Researcher: The surface this nanobody covers is a stretch of strands, with neighbouring loops and part of a helix, on the addiction module toxin RelE from the Patescibacteria group.

The target sequence is MQVIITPRVLKQYNRLPKTEQVKIKKKLLMLEQYPQEGKKLSGEYSELHSLKAWPYRIIYFIDNRQRKVYIVTISHRQGVYK

The starting nanobody, numbered sequentially along its chain, is EVQLLESGGGEVQPGGSLRLSCAASGFTSDAFSQSWYRQAPGKQREWVSVIMPLNIIKYAESVKGRFTISRDNAKNTLYLQMSSLRAEDTAVYYCVRRDLDHTSDDDGALSYWGQGTLVTVKP

Backbone model:
């Protein structure tokens, strides 16, 4: 599946330290072949998935009809980031 | 500073329509969900609908086909178009906004609630 990154997410990525960028890029490349690797979120968020990349999570949406994975945000884990 | 203000509630006959609005101010995050919840007298608060980034939308089964969630990002306003209203739709309706940029594994996103607007569907 093609991974789609918005300008907003690209800015988030570019602000990360280089070591974190490498980790995130590996996770994004993995999502091209294994989009189901992340966990589905619960409740009202059940259309979204979360893939761990400590201290971050990649929140994403799978569009099976278009065969695309949309990256929604690179979320920082609560209580780890200041 | 951070505010959500609902409006558009009122009385309506069965089968009627209402449009609820929720104006938001003071928010800085661009990755957020916006939801409607409702609470009927003597009942637990229940989820109605959500709109997430990329316009990913969900509805509670009880309102599918009758309610439409939408938003105008230029006006920072969330809407709920309600049609084919029934007596069981009588409730206080709340808009809710949650920050997806800062989440926990326990789904602990920061959430902000409006004051509510009353919708009464006459018997």
């Amino acid at each position: 599946m093609q991974v789609i990154i918005t300008p907003r997410v690209l800015k988030q990525y570019n602000r990360l330290p280089k070591t974190e960028q490498v980790k995130i890029k590996k996770k994004l490349l993995m999502l091209e072949q294994y989009p189901q690797e992340g966990k589905k979120l619960s409740g009202e968020y059940s259309e979204l998935h979360s893939l761990k990349a400590w201290p971050y999570r990649i929140i994403y949406f799978i569009d099976n009809r278009q065969r695309k994975v949309y990256i929604v945000t690179i979320s920082h884990r609560q209580g780890v980031y200041k | 500073e951070v505010q959500l203000l609902e409006s558009g509630g009122g009385e309506v006959q069965p089968g009627g329509s209402l449009r609820l609005s929720c104006a938001a101010s003071g928010f800085t995050s661009d990755a957020f969900s916006q939801s409607w919840y409702r609470q009927a007298p003597g009942k637990q608060r229940e989820w109605v609908s959500v709109i997430m980034p990329l316009n990913i939308i969900k509805y509670a089964e009880s309102v599918k086909g009758r309610f439409t969630i939408s938003r105008d990002n230029a006006k920072n306003t969330l809407y709920l178009q309600m049609s084919s209203l029934r007596a069981e739709d009588t409730a206080v309706y709340y808009c809710v906004r949650r920050d997806l940029d800062h989440t926990s594994d326990d789904d602990g996103a920061l959430s902000y609630w409006g004051q509510g607007t009353l919708v009464t569907v006459k018997p």

Modeller: All structures and binding effects here are model predictions, not experimental findings.

Researcher: I'm planning phenylalanine in place of Pro53, tryptophan in place of Ile56 and glutamine in place of Gly108. In CDR2, the proline touches target Val72 and the isoleucine target Glu47 and Phe61; the CDR3 glycine has no lasting contact. What happens to binding?

Modeller: Predicted binding decreases. Both aromatics keep those partners, but binder Leu54 leaves target Tyr70, perhaps through crowding. The start remains our working design.

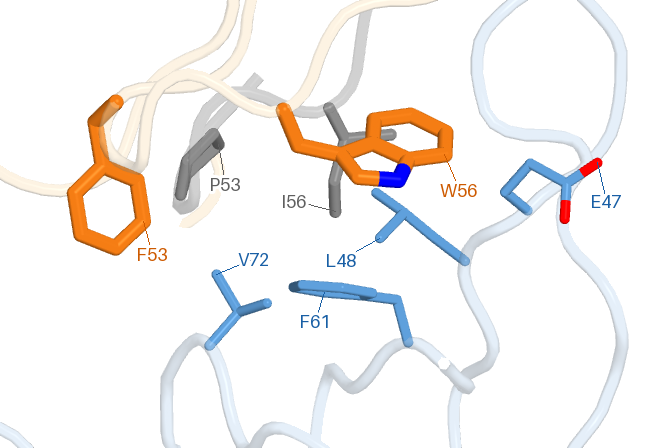
Phenylalanine in place of Pro53 and tryptophan in place of Ile56, old side chains gray and new orange, with target Glu47, Phe61 and Val72 in blue. In every panel, a dashed line is a polar contact in that particular model; the discussion ignores those that don't recur across predictions.

Researcher: CDR1's Ala31 grazes target Arg8 and Thr73, binder Pro53 meets target Val72, and the backbone of CDR3's Ser104 hydrogen-bonds to target Arg57. True or false: tyrosine, tryptophan and threonine in their respective places weaken binding.

Modeller: True, as modelled. The tyrosine reaches target Arg8 and Val72, but the binder shifts and the Arg57 bond disappears. Two large rings near Val72 may be too much.

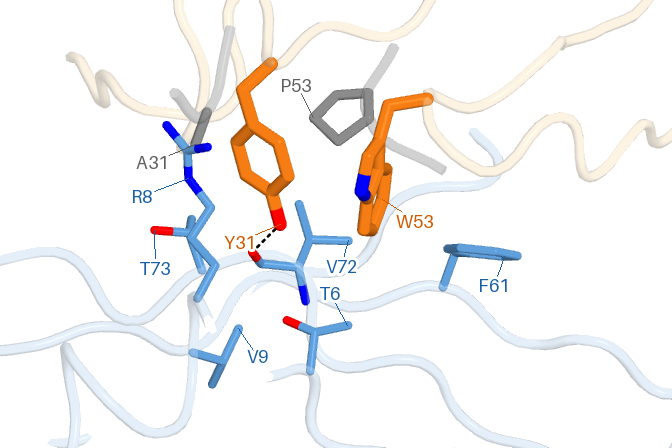
Tyrosine in place of Ala31 and tryptophan in place of Pro53, near target Arg8 and Val72.

Researcher: CDR2's Met52 lies against target Tyr45, Glu47 and Leu48. Is binding worse or better with leucine in its place?

Modeller: Neither, the predictions suggest, so methionine stays. Leucine still covers Tyr45 and Leu48, probably the contacts that count.

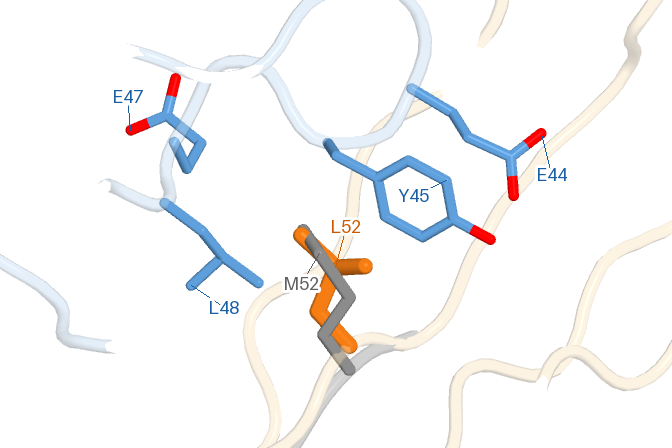
Leucine in place of Met52, beside target Tyr45, Glu47 and Leu48.

Researcher: Take histidine in place of Ile56, isoleucine in place of Arg98 and threonine in place of Asp101. Ile56 touches target Glu47 and Phe61. In CDR3, Arg98 pairs with target Glu44 and touches Tyr45, while Asp101 pairs with target Arg8 and hydrogen-bonds to Thr73, Ser75 and His76. What happens to affinity?

Modeller: Predicted affinity falls sharply. No reliable binding arrangement emerges, so contacts cannot assign blame.

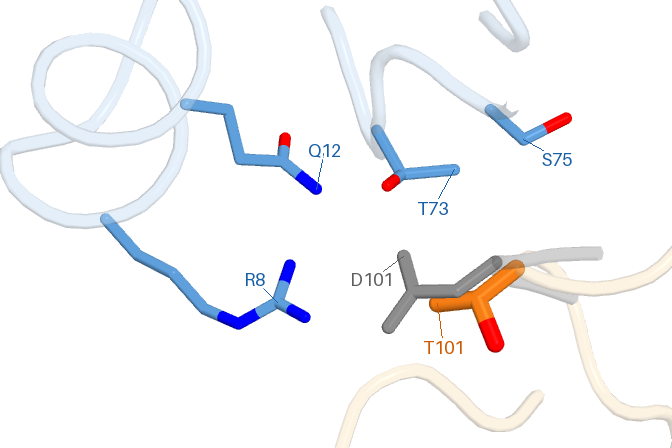
Threonine in place of Asp101, with target Arg8, Thr73 and Ser75.

Researcher: Good or bad: alanine in place of Val50, asparagine in place of Asp101 and glutamate in place of Ser104? The originals contact target Glu44, Arg8 and Arg57, respectively.

Modeller: Neither, by prediction, and the start stays. Asparagine loses the salt bridge but keeps the strand hydrogen bonds and adds target Gln12, suggesting the charge is negotiable.

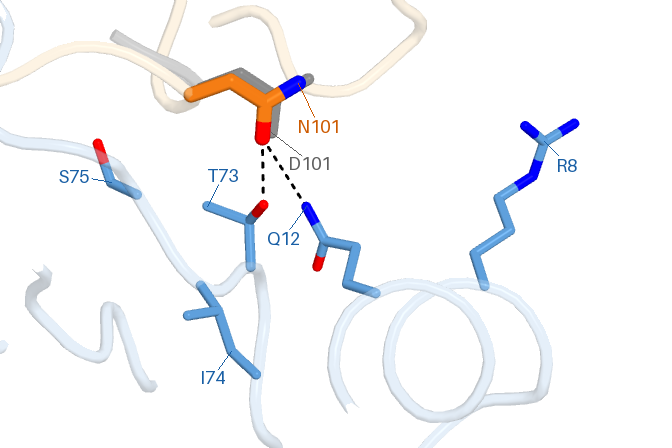
Asparagine in place of Asp101, near target Arg8, Gln12 and Thr73.

Researcher: I might order proline in place of CDR3's Asp105, which forms a salt bridge with target Arg77. Does it bind better or worse?

Modeller: Better in the model, and it becomes the working design. Proline rests against target Leu41 and Tyr45; that nonpolar contact, and possibly a stiffer loop, seem to outweigh the lost bridge.

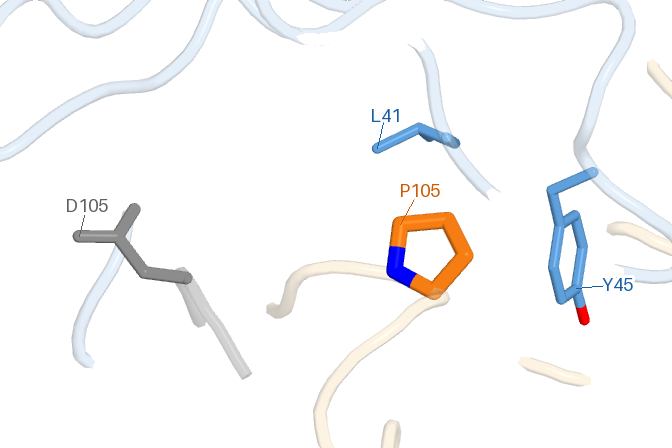
Proline in place of Asp105 by target Leu41 and Tyr45, with the old binder overlaid on the new pose.

Researcher: Suppose I put glutamate in place of Ala31, isoleucine in place of Arg98 and tyrosine in place of Pro105. On the target, the alanine grazes Arg8, the arginine holds Glu44 and Tyr45, and the proline covers Leu41 and Tyr45. What happens?

Modeller: Computed binding decreases greatly, leaving no dependable complex. Both variants with isoleucine at 98 fare badly, though neither isolates it.

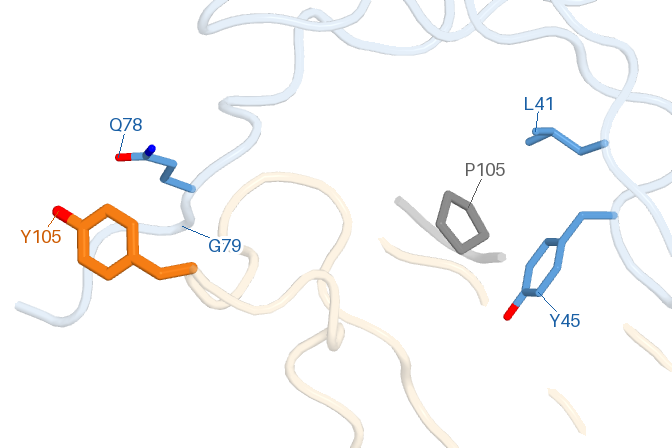
Tyrosine in place of Pro105, overlaid on the earlier pose near target Leu41 and Tyr45.

Researcher: In CDR3, Leu100 and Asp101 both bond through their backbones to target Ser75, while Leu110 has no regular partner. True or false: phenylalanine, proline and tyrosine in their respective places weaken binding.

Modeller: True, it is predicted to be far weaker, with its placement uncertain. Proline lacks a backbone amide hydrogen and might disrupt strand pairing, but the aromatics could contribute.

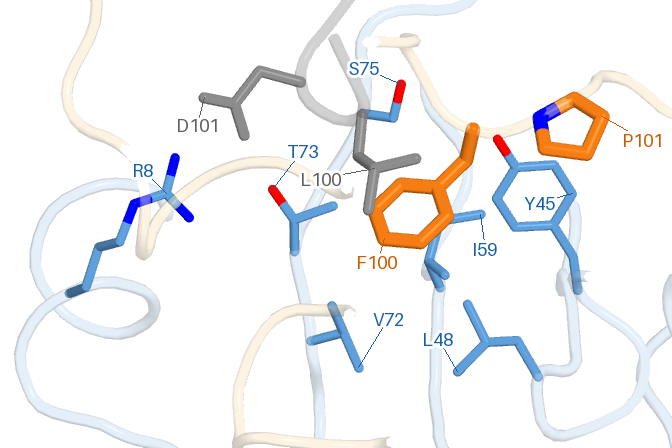
Phenylalanine in place of Leu100 and proline in place of Asp101, overlaid on the earlier pose near target Tyr45, Thr73 and Ser75.

Researcher: Is binding worse or better with valine in place of Ala31, alanine in place of Ser33 and aspartate in place of Leu110? Ala31 brushes target Arg8, CDR1's Ser33 hydrogen-bonds to target Tyr45, and Leu110 holds nothing steadily.

Modeller: Better, the model suggests, and all three carry forward. Valine meets target Arg8 and Thr73, plausibly filling a gap, and alanine still touches Tyr45. The gain comes despite binder Arg98 losing its salt bridge.

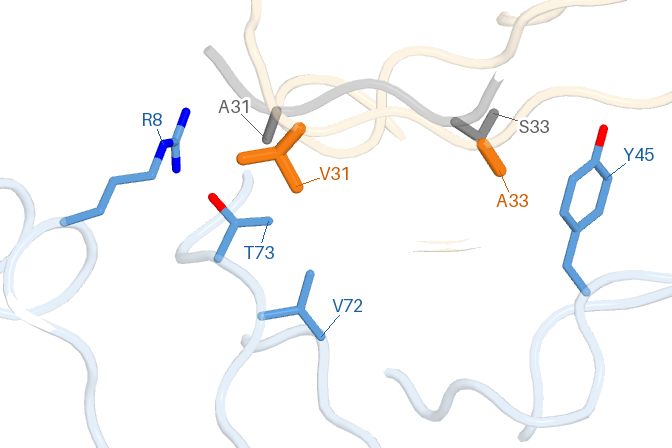
Valine in place of Ala31 and alanine in place of Ser33, with target Arg8, Tyr45 and Thr73.

Researcher: What do threonine in place of Asp99, glutamate in place of Thr103 and arginine in place of Tyr112 do to affinity? These CDR3 residues meet target Tyr81, except Thr103, whose backbone bonds to target Ser75.

Modeller: They lower predicted affinity. Glutamate pairs with target Arg77, but the binder moves, both Tyr81 contacts vanish and binder Asp101 loses hydrogen bonds, probably a poor trade.

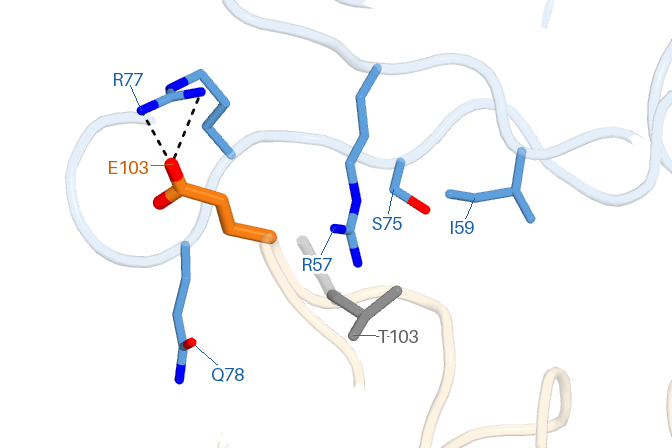
Glutamate in place of Thr103, near target Ser75 and Arg77.

Researcher: Good or bad: alanine back in place of Val31, which touches target Arg8 and Thr73?

Modeller: Bad for computed binding, so valine stays. Alanine only skims Arg8, and this lone substitution suggests valine's extra bulk is useful.

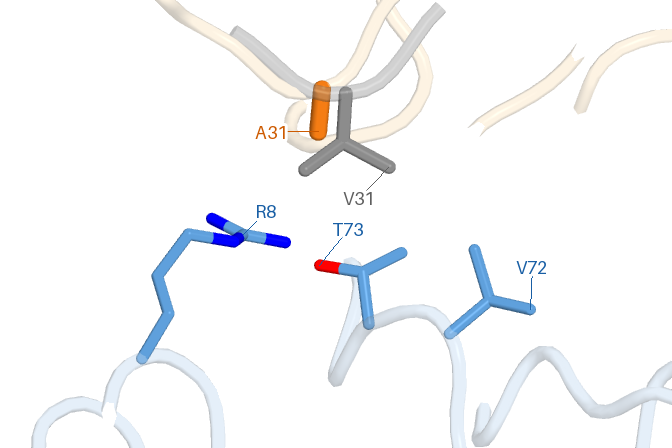
Alanine in place of Val31, beside target Arg8 and Thr73.

Researcher: I'm considering isoleucine in place of CDR2's Leu54, which lies on target Phe61 and Tyr70. Better or worse than the working design?

Modeller: Worse; expected binding drops. Both contacts persist, and although binder Asp101 loses its bond to target Gln12, the contacts offer no clear explanation.

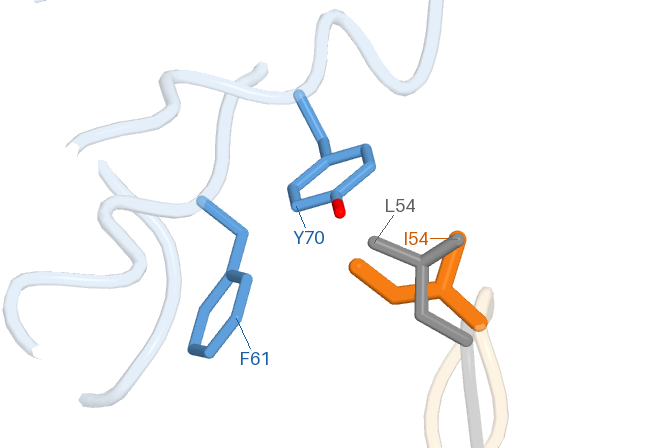
Isoleucine in place of Leu54, with target Phe61 and Tyr70.

Researcher: CDR2's Lys58 hydrogen-bonds to target Ser46. What happens with tyrosine in its place?

Modeller: Modelled binding decreases steeply. Tyrosine engages target Asp63 instead, the nanobody shifts, and binder Ser35 and Val50 release target Glu44. The ring may favor a poorer alignment.

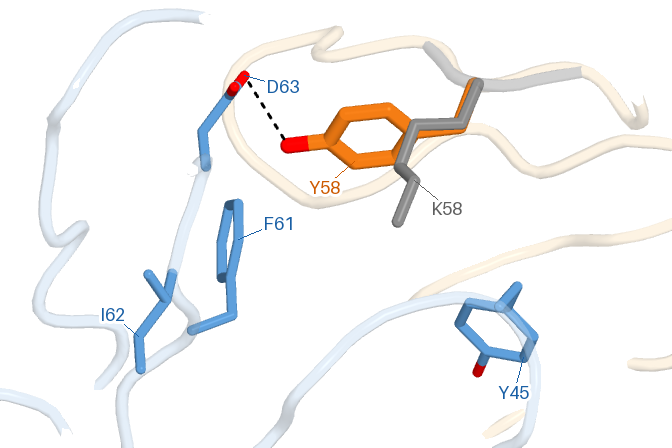
Tyrosine in place of Lys58 near target Phe61 and Asp63, with the old binder overlaid on the new pose.

Researcher: CDR1's Phe27 touches target Tyr81; in CDR3, Thr103 bonds to target Ser75 and Asp106 pairs with target Lys39. True or false: leucine, histidine and arginine in their respective places weaken binding.

Modeller: False, predicted binding strengthens, giving a new working design. Leucine and arginine make no stable contact, but histidine nestles among target Tyr56, Arg57 and Ser75 through Arg77, pairing backbones with His76 and Gln78. That may explain the gain, though it isn't isolated.

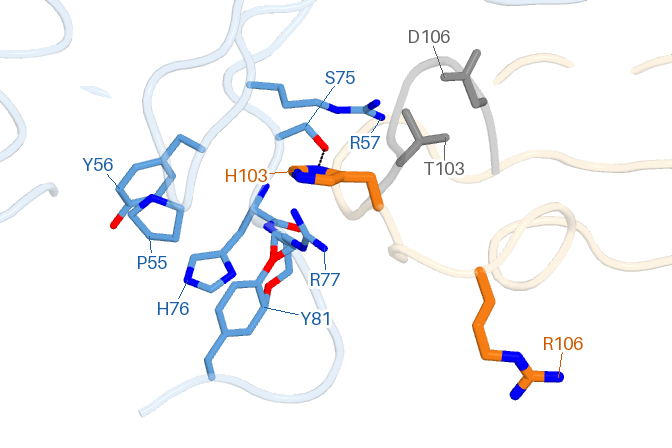
Histidine in place of Thr103 and arginine in place of Asp106, with target Tyr56, Arg57, His76 and Arg77.

Researcher: Worse or better with aspartate in place of Val31, phenylalanine in place of Met52 and tyrosine in place of Pro53? On the target, valine touches Arg8 and Thr73, methionine Tyr45, Glu47 and Leu48, and proline Val72.

Modeller: Far worse, by prediction. Aspartate hardly reaches Arg8, the binder repositions, and its Leu54 leaves target Phe61 and Tyr70. Crowding in CDR2 is again plausible.

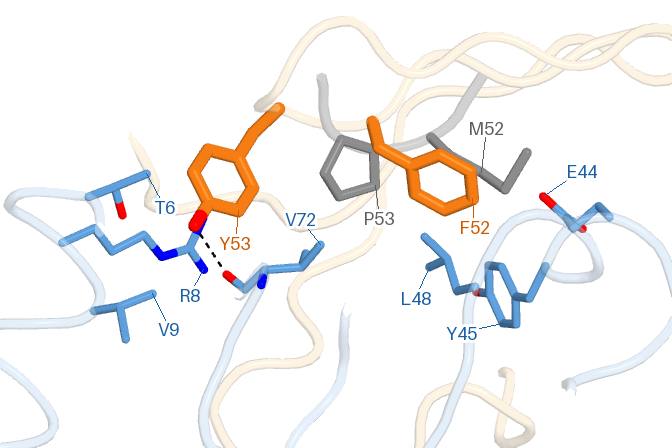
Phenylalanine in place of Met52 and tyrosine in place of Pro53, near target Arg8, Tyr45 and Val72.

Researcher: What do leucine in place of Met52, tryptophan in place of His103 and lysine in place of Ser111 do to affinity? Methionine and histidine hold the patches around target Tyr45 and Arg57, respectively; the CDR3 serine has no consistent partner.

Modeller: They raise predicted affinity and are kept. Tryptophan extends to target Trp54 and Pro55 while preserving the backbone pairing, and lysine reaches target Tyr45. Leucine alone is neutral in the starting design, so those added contacts are the likelier cause.

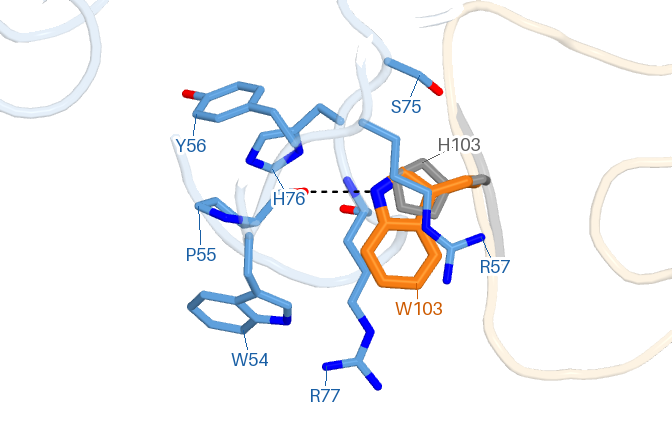
Tryptophan in place of His103, among target Trp54, Pro55, Arg57 and His76.

Researcher: Which design is best overall?

Modeller: That last variant, predicted to bind far better than the start, with a confidently modelled interface. Its sequence is EVQLLESGGGEVQPGGSLRLSCAASGLTSDVFAQSWYRQAPGKQREWVSVILPLNIIKYAESVKGRFTISRDNAKNTLYLQMSSLRAEDTAVYYCVRRDLDHWSPRDGADKYWGQGTLVTVKP

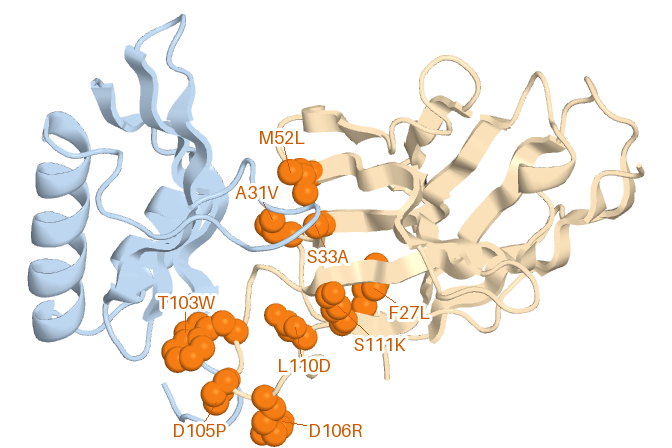
The final complex, target pale blue and binder pale orange, with side chains differing from the start as orange spheres.

Researcher: What does this target want from a binder?

Modeller: The predictions favor a CDR3 whose backbone at 100 to 103 bonds to target Ser75, His76 and Gln78, with a small polar residue at 101, an aromatic at 103 and proline at 105. They favor valine over alanine at 31, beside target Arg8, and moderate nonpolar side chains in CDR2: methionine or leucine at 52 on target Tyr45, proline at 53 on target Val72, and leucine at 54 on target Phe61 and Tyr70. Binder Ser35 and Tyr37 supply hydrogen bonds to target Glu44, as binder Lys58 does to target Ser46.

They disfavor tyrosine at 58 and isoleucine at 54. Aromatics at 53, isoleucine at 98 and proline at 101 also look risky, though each appears only alongside other substitutions.